# A nanobody against a DUF1801 protein

The target is a DUF1801 domain-containing protein from a Phycisphaerales bacterium, possibly just one domain of it.

Target sequence: MAKMVATKSADPDAFMRDLDHPHKELAQAVRRAIRAADKSLVEGVKWNAPSFQHHGDDRITLNLSAKDCVRVIFHCGAKPPKTKPKAPIVDQESAVLEWPSNDRAIMTFPSAEVFMAHKKELAEMVKKWIEATA

Starting nanobody: QVQLQESGGGLVQAGGSLRLSCAASGSTSNIKLMGWYRQAPGKQREFVAISTSSGDIYAGSVKGRFTISRDNAKNTVYLQMNSLEPEDTAVYYCNVWRIIDAYWGQGTQVTVSA

Predicted structure:
């Protein structure tokens, strides 16, 4: 009962169907890759985008605010710990990966071609992020 | 804040070549992704090429004819365009992606006549 209430605020499939975005199909491919990388994630809508929860906490959220790319935000949820890590919490390098802080990472996909070239890195990052923030 | 300035566009006959340049200035440290997009009249802006630390990525329509290259010391990206076709006619935009947003140049016109 409680789990269903927490995940029913908005339907991500309906959200994506109604979305007007030039990279809508890329965003759908990114959603599929995230779901495939970790079957335990529960998908909803938060911050005006698909968002993936682990044990009730949002951890991976798409950012669709820019029309020319799809971004994947790796984060610690709405109420992150006050004490920040002294280094990035995941040991991952990628040409499309940037770290605005030690507990917040962003992958940027400017095109389907760039996504396909880095799809494996996205899957690895999903797995590592969920393990590190579990 | 990043400013981007493209150059090298112009008019060329089909089969010809052009070399585009784009210099980035301002807050240019740690730029990882620099690339080229283009927009033909009445069409959406489309991906052409991007230079990354793990390799260069091209749209299928330009692969084999266009070559992207980058001089990190100058924060400059280049696009060598060979075997140009009338369908390559467009405004070519340089861009970079950063954590917050993307930065775009004003564009340089490339016109390929039959």
């Amino acid at each position: 009962m409680a789990k269903m209430v927490a995940t029913k605020s908005a339907d991500p499939d309906a959200f994506m169907r109604d979305l007007d975005h030039p990279h809508k199909e890329l965003a759908q491919a990114v959603r599929r890759a995230i779901r495939a990388a970790d079957k335990s994630l529960v998908e909803g809508v938060k911050w005006n985008a698909p968002s993936f929860q682990h044990h009730g906490d949002d951890r991976i959220t798409l950012n669709l605010s820019a029309k020319d790319c799809v971004r994947v935000i790796f984060h610690c949820g709405a109420k992150p710990p006050k004490t920040k890590p002294k280094a990035p919490i995941v040991d991952q390098e990628s040409a499309v990966l940037e770290w605005p802080s030690n507990d917040r990472a962003i992958m940027t996909f400017p095109s389907a071609e760039v996504f396909m070239a880095h799809k494996k890195e996205l899957a690895e990052m999903v797995k590592k992020w969920i393990e590190a923030t579990a | 804040q990043v400013q981007l300035q493209e150059s090298g566009g112009g008019l060329v006959q089909a089969g010809g070549s052009l070399r585009l340049s784009c210099a980035a200035s301002g807050s240019t440290s740690n730029i990882k992704l620099m690339g080229w997009y283009r927009q033909a009249p009445g069409k959406q802006r489309e991906f052409v090429a991007i230079s990354t630390s793990s390799g260069d990525i091209y749209a299928g329509s330009v692969k084999g004819r266009f070559t992207i290259s980058r001089d990190n010391a100058k924060n400059t990206v280049y696009l060598q365009m060979n075997s140009l076709e009338p369908e390559d006619t467009a405004v070519y935009y340089c861009n970079v992606w950063r954590i917050i947003d993307a930065y775009w140049g004003q564009g340089t016109q490339v016109t390929v006549s039959a």

The site spans strand residues R71, I106 and T108, helix residues E113, V114, A117 and H118, and loops containing D68, C69, S94 to E98, P100, P110 and S111. Numbering is sequential along each chain, not an antibody scheme.

All structures and binding effects here are computed, not measured. Each mutant changes the binder and is compared with the template, the best design so far.

## CDR3 and the target's strands

Do I99G and D101N, both in CDR3, make the binder stick better?

Prediction: Yes, binding improves, and this mutant becomes the template.

Binder I99 packs against target E98 and P100 and makes a backbone hydrogen bond to E98, which glycine only brushes. Binder D101 grazes target R71, while asparagine has no steady partner. Elsewhere, binder K32 gains a salt bridge to target E98, binder I100 packs against that glutamate, and binder I57 reaches target A117. Glycine may let the loop resettle, but neither change is tested alone.

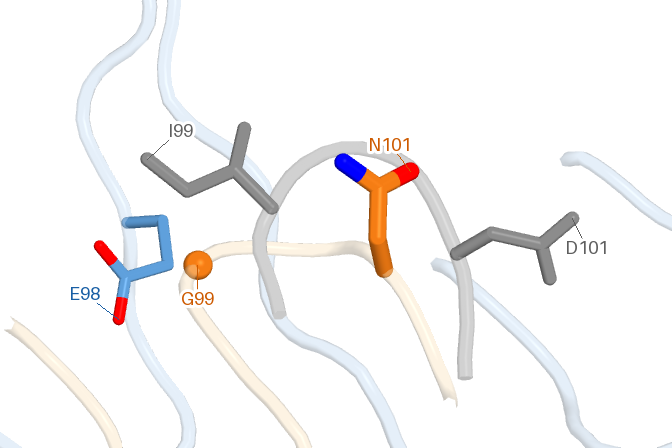
I99G and D101N near target E98, with the old binder laid onto the new pose, old side chains gray, new ones orange and target residues blue. In every panel, a dashed line is a polar contact in that particular model; a bond that most other predictions lack is treated as absent in the text.

Is I100N positive, negative or null for affinity?

Prediction: Strongly negative, most likely. The template stays.

Binder I100 packs against target E98 and I106, and its backbone bonds to target R71. Asparagine loses the E98 packing but adds hydrogen bonds to target E98 and T108, while binder L33 gains target P110. Those bonds may not repay the cost of taking a polar amide out of water.

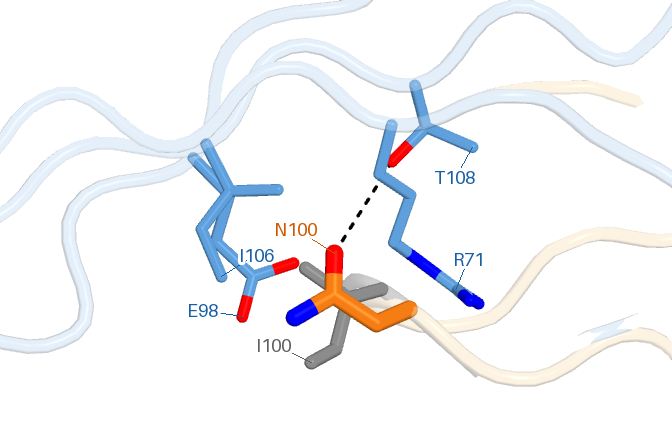
I100N beside target R71, E98, I106 and T108.

How would I100L change the interaction?

Prediction: It would strengthen it, and the change is carried forward.

Leucine keeps the same backbone bond to target R71 and packing against E98 and I106, so the contacts do not explain the gain. Its different branching may fit this surface better.

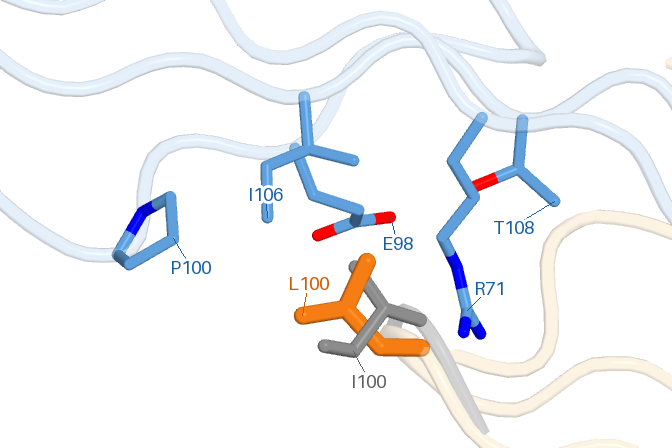
I100L beside target R71, E98, I106 and T108.

True or false: W97P, in CDR3, would boost affinity.

Prediction: False; affinity falls sharply, and tryptophan stays.

Its broad ring covers target D68, C69, T108 and P110, whereas proline only skims target R71, E98 and T108. Binder K32 and L100 lose their salt bridge and packing, respectively, with target E98. New framework contacts, from Y37 and R45 to target D68 and from F47 to target V114, apparently cannot replace the ring.

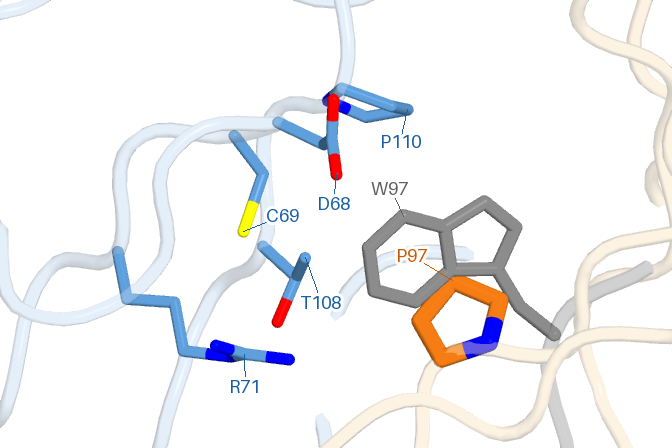
W97P among target D68, C69, R71, T108 and P110.

L100N with A102L, both in CDR3: good idea or bad?

Prediction: Bad idea; binding drops steeply, and both are discarded.

In the template, binder L100 rests on target E98 and I106, and binder A102 grazes target D68. The mutant cannot be placed reliably, so its contacts are unknown. Asparagine's earlier showing at 100 makes it the likelier cause.

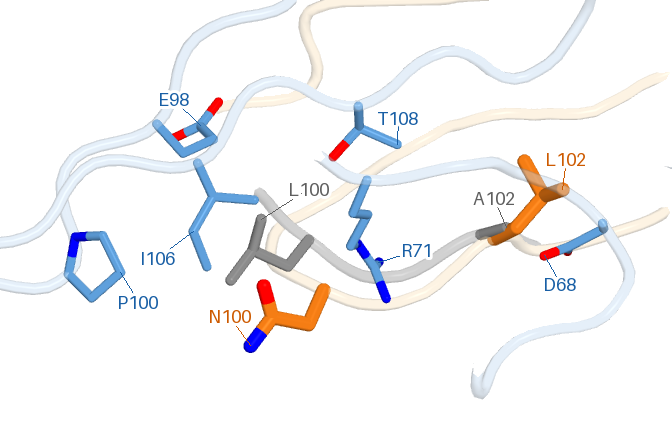
L100N and A102L laid onto the earlier pose, near target D68, R71, E98 and I106.

## CDR2 and CDR3 together

Does pairing G55Q in CDR2 with A102L tighten binding?

Prediction: No, binding stays roughly where it is, and the template is kept.

Binder G55 has no steady partner, and glutamine just reaches target A117 and H118. Leucine at 102 now packs against target D68, but binder W97 loses that contact, perhaps an even trade.

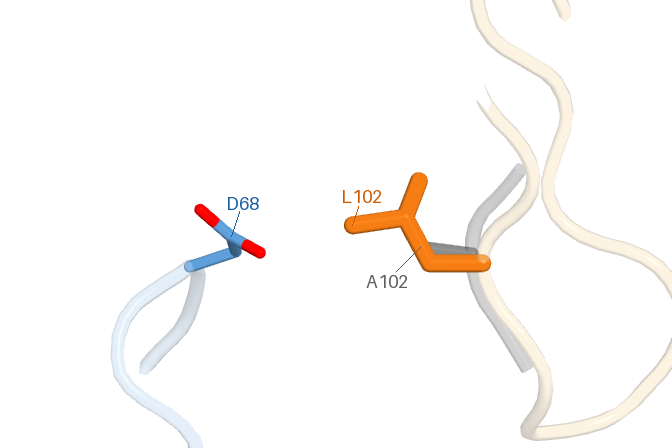
A102L beside target D68.

How does T52E in CDR2, together with L100N, rate for affinity?

Prediction: Negative, most likely. Neither change is kept.

Binder T52 only brushes target A95; the longer glutamate packs against it and hydrogen-bonds to target H118. Asparagine at 100 retains leucine's contacts with target R71, E98 and I106. The contacts leave the loss unexplained, though the polar residue at 100 is again suspect.

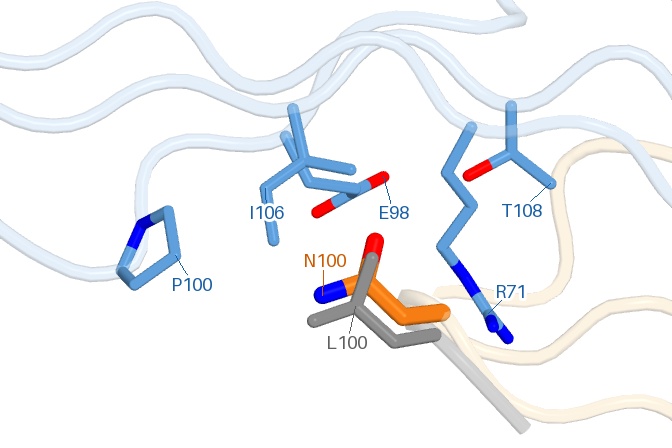
L100N near target R71, E98 and I106.

What would Y58G in CDR2, together with L100N, do to the interaction?

Prediction: It would weaken it greatly, so the template stands.

Binder Y58 grazes target E113, and glycine loses even that. Asparagine at 100 trades packing against target E98 and I106 for hydrogen bonds to E98, while binder K32 loses its salt bridge and packing there. Glycine may also loosen CDR2, so either change could contribute.

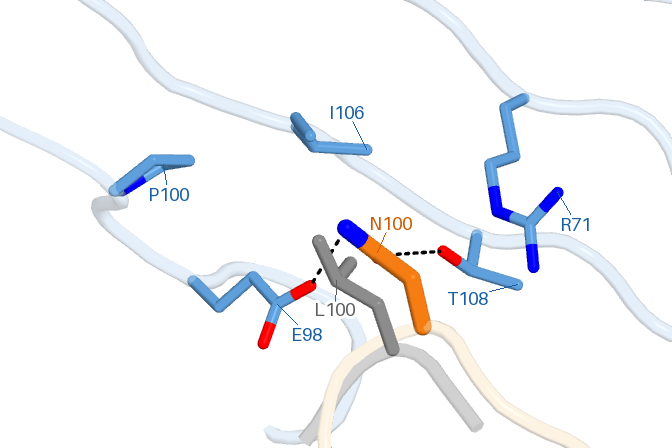
L100N with target R71, E98, I106 and T108.

## CDR2 and the target's helix

True or false: T52E with G55Q would raise affinity.

Prediction: True, affinity goes up, and this mutant becomes the template.

Where threonine only brushes target A95, binder E52 packs against A95 and H118 and hydrogen-bonds to the histidine, a natural partner for a carboxylate. Binder Q55 lightly touches target A117 and H118, which glycine does not. Binder F47 gains target V114, while binder K32 loses its packing against target E98. E52 looks the larger contributor, but neither change is isolated.

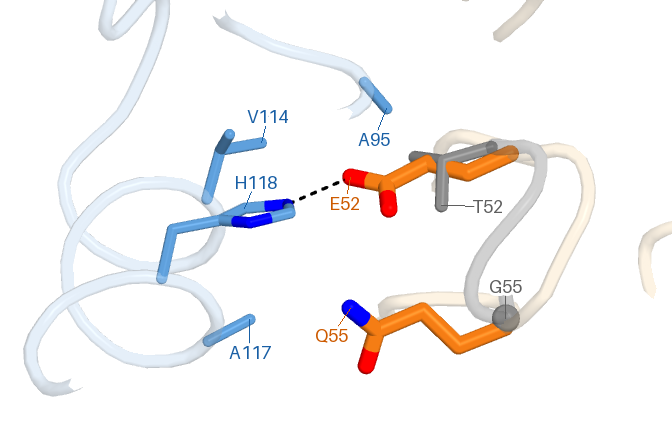
T52E and G55Q near target A95, V114, A117 and H118.

Is I57E a good or a bad idea for binding?

Prediction: Bad idea; binding plunges, and isoleucine stays.

Binder I57 lies against target E113, V114 and A117. The mutant yields no trustworthy pose. Glutamate would plausibly put a charge on nonpolar V114 and A117, next to the like charge of E113.

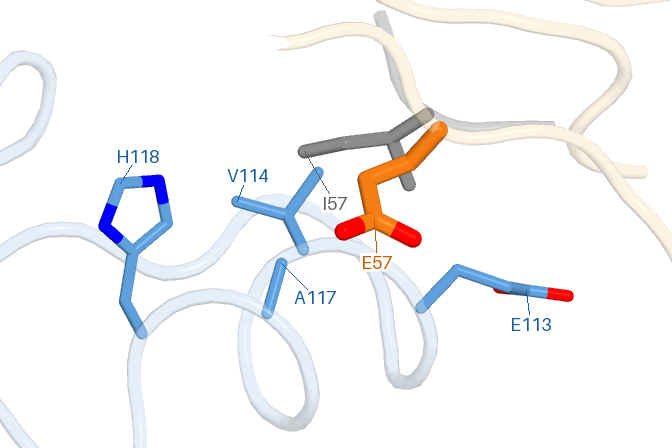
I57E laid onto the earlier pose, by target E113, V114, A117 and H118.

Does Y58W help the binder hold on?

Prediction: No, it makes binding worse, and tyrosine is kept.

Both rings only graze target E113, but binder E52 loses its packing against target H118. The bulkier ring may nudge CDR2 out of position.

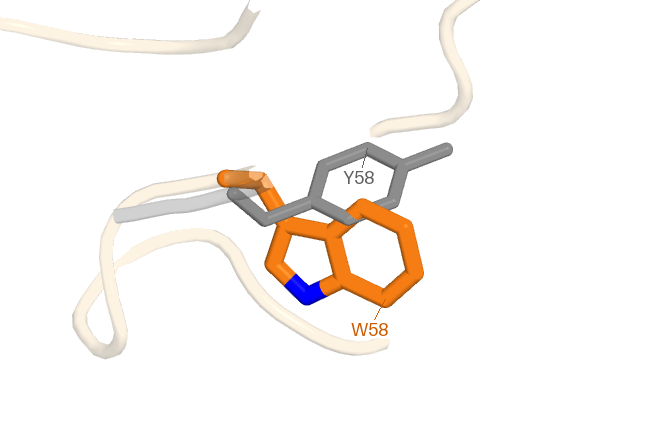
Y58W, with no target residue close enough to be drawn.

Positive, negative or null: I50L with I57R?

Prediction: Very negative, most likely. The template is unchanged.

Binder I50 skims target V114, beside I57 on the helix. No dependable pose emerges for the mutant. Arginine could in principle pair with target E113, but it probably suits V114 and A117 poorly. The share due to I50L is unknown.

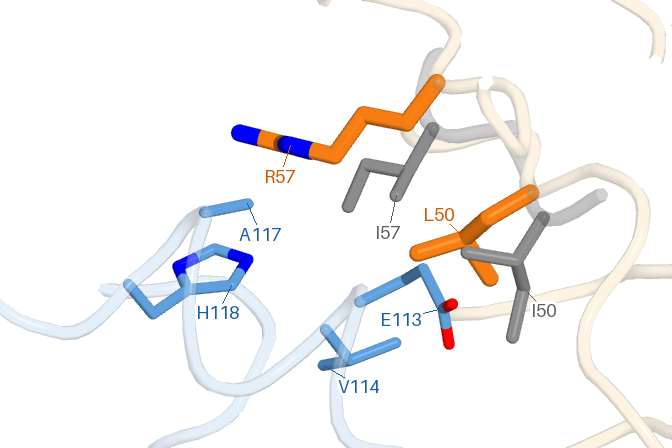
I57R and I50L near target E113, V114, A117 and H118.

How would I57H with L100N affect the interaction?

Prediction: It would weaken it severely, and both are dropped.

Polar side chains replace the binder's nonpolar contacts with target V114 and A117 on the helix and I106 on a strand. The mutant's placement is too uncertain to read, but losing both patches is a plausible cause.

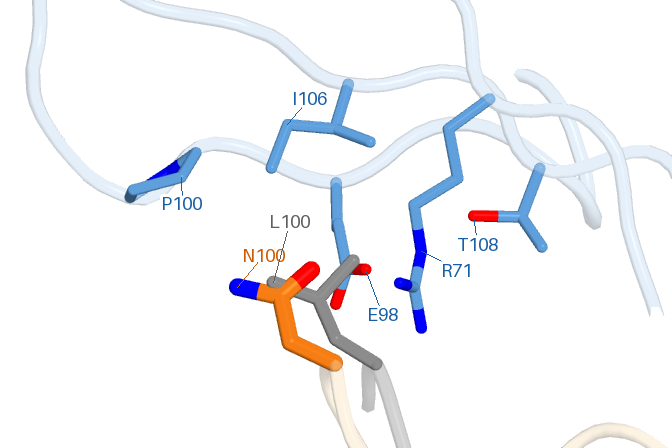
L100N near target R71, E98, I106 and T108.

True or false: A59Y would increase affinity.

Prediction: False; affinity goes far down, and alanine stays.

Either residue makes only glancing contact with target E113, so the contacts offer no explanation. The large ring may disturb the binder's own structure.

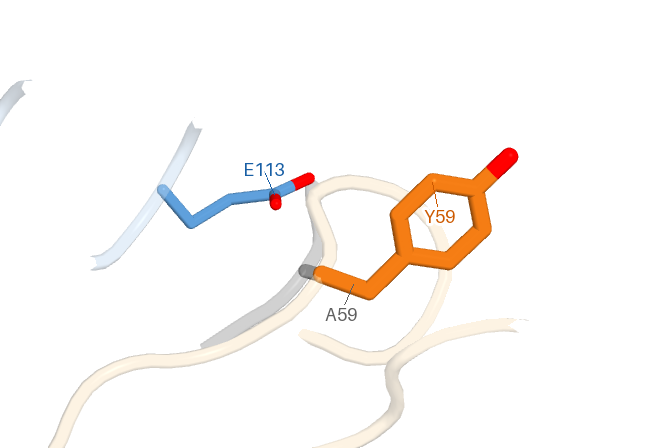
A59Y beside target E113.

## CDR1 with the other loops

L33G in CDR1 with G99S in CDR3: good or bad for binding?

Prediction: Bad; binding drops heavily, and the template remains.

Binder L33 lightly touches target A95, V96 and P110, and glycine loses these contacts. Serine at 99, like glycine, just brushes target E98. Binder K32 stops packing against target A95, and binder W97 against target D68. Leucine may brace these neighbors, though serine could also restrict CDR3.

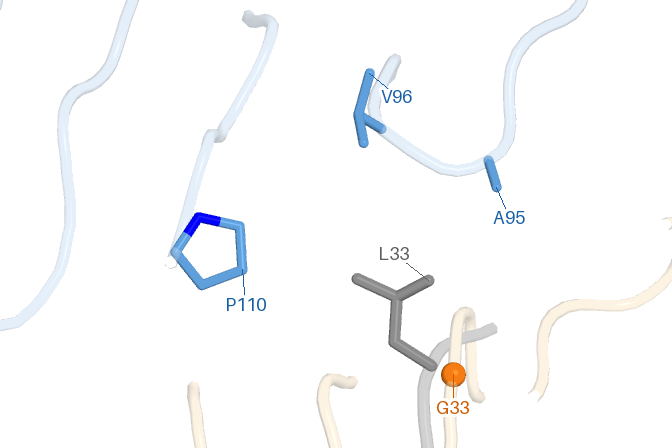
L33G near target A95, V96 and P110.

Do N30G in CDR1 and I57H in CDR2 make the binder stick better?

Prediction: No, they make binding much worse, and neither is kept.

Glycine gives up binder N30's faint contact with target E98. Histidine at 57 keeps target V114 but loses E113 and A117, and binder F47 comes off V114. Poorer coverage of the helix is the likelier cause, though N30G may contribute.

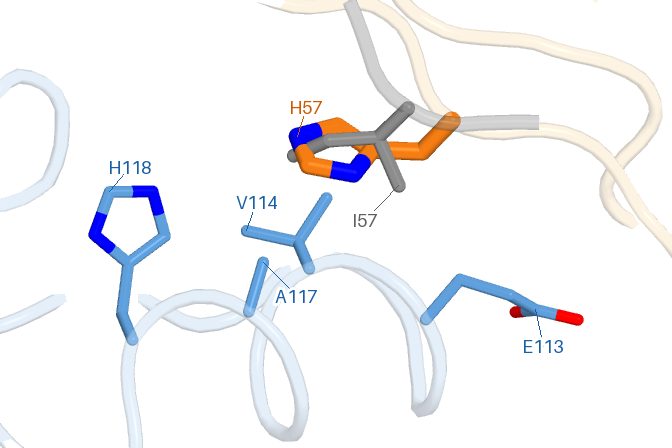
I57H against target E113, V114, A117 and H118.

## The whole interface

The best design carries T52E, G55Q, I99G, I100L and D101N. It is predicted to bind far better than the start, with a confidently modelled interface.

Final nanobody: QVQLQESGGGLVQAGGSLRLSCAASGSTSNIKLMGWYRQAPGKQREFVAISESSQDIYAGSVKGRFTISRDNAKNTVYLQMNSLEPEDTAVYYCNVWRGLNAYWGQGTQVTVSA

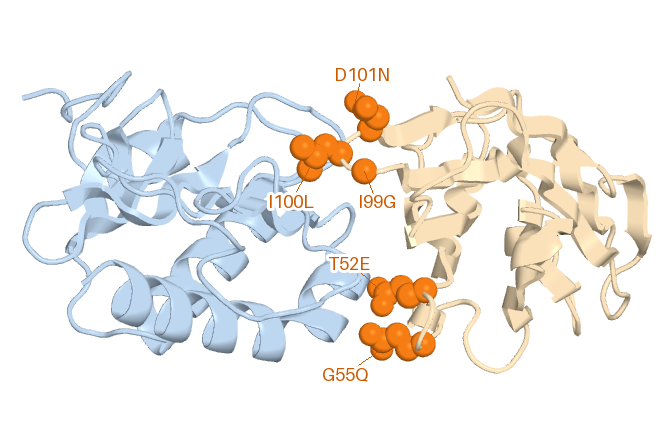
The final complex, with the target pale blue, the binder pale orange and side chains that differ from the start as orange spheres.

The predictions favor nonpolar side chains at three binder positions: tryptophan at 97 over target D68, C69, T108 and P110; leucine at 100 against target E98 and I106; and isoleucine at 57 on target E113, V114 and A117.

Around them, binder K32 forms a salt bridge with target E98 and bonds to the backbone of target L97, while binder E52 bonds to target H118. In the framework, Y37 bonds to the backbone of target P110, and F47 covers target S111, E113 and V114. G99 with N101, and E52 with Q55, are supported only as pairs.

The predictions argue against polar or charged residues at 57, asparagine at 100, proline at 97 and larger rings at 58 or 59. Glycine at 30, 33 or 58 also fares poorly, though only tested alongside other changes. On this target, extra hydrogen bonds are not expected to make up for lost nonpolar packing.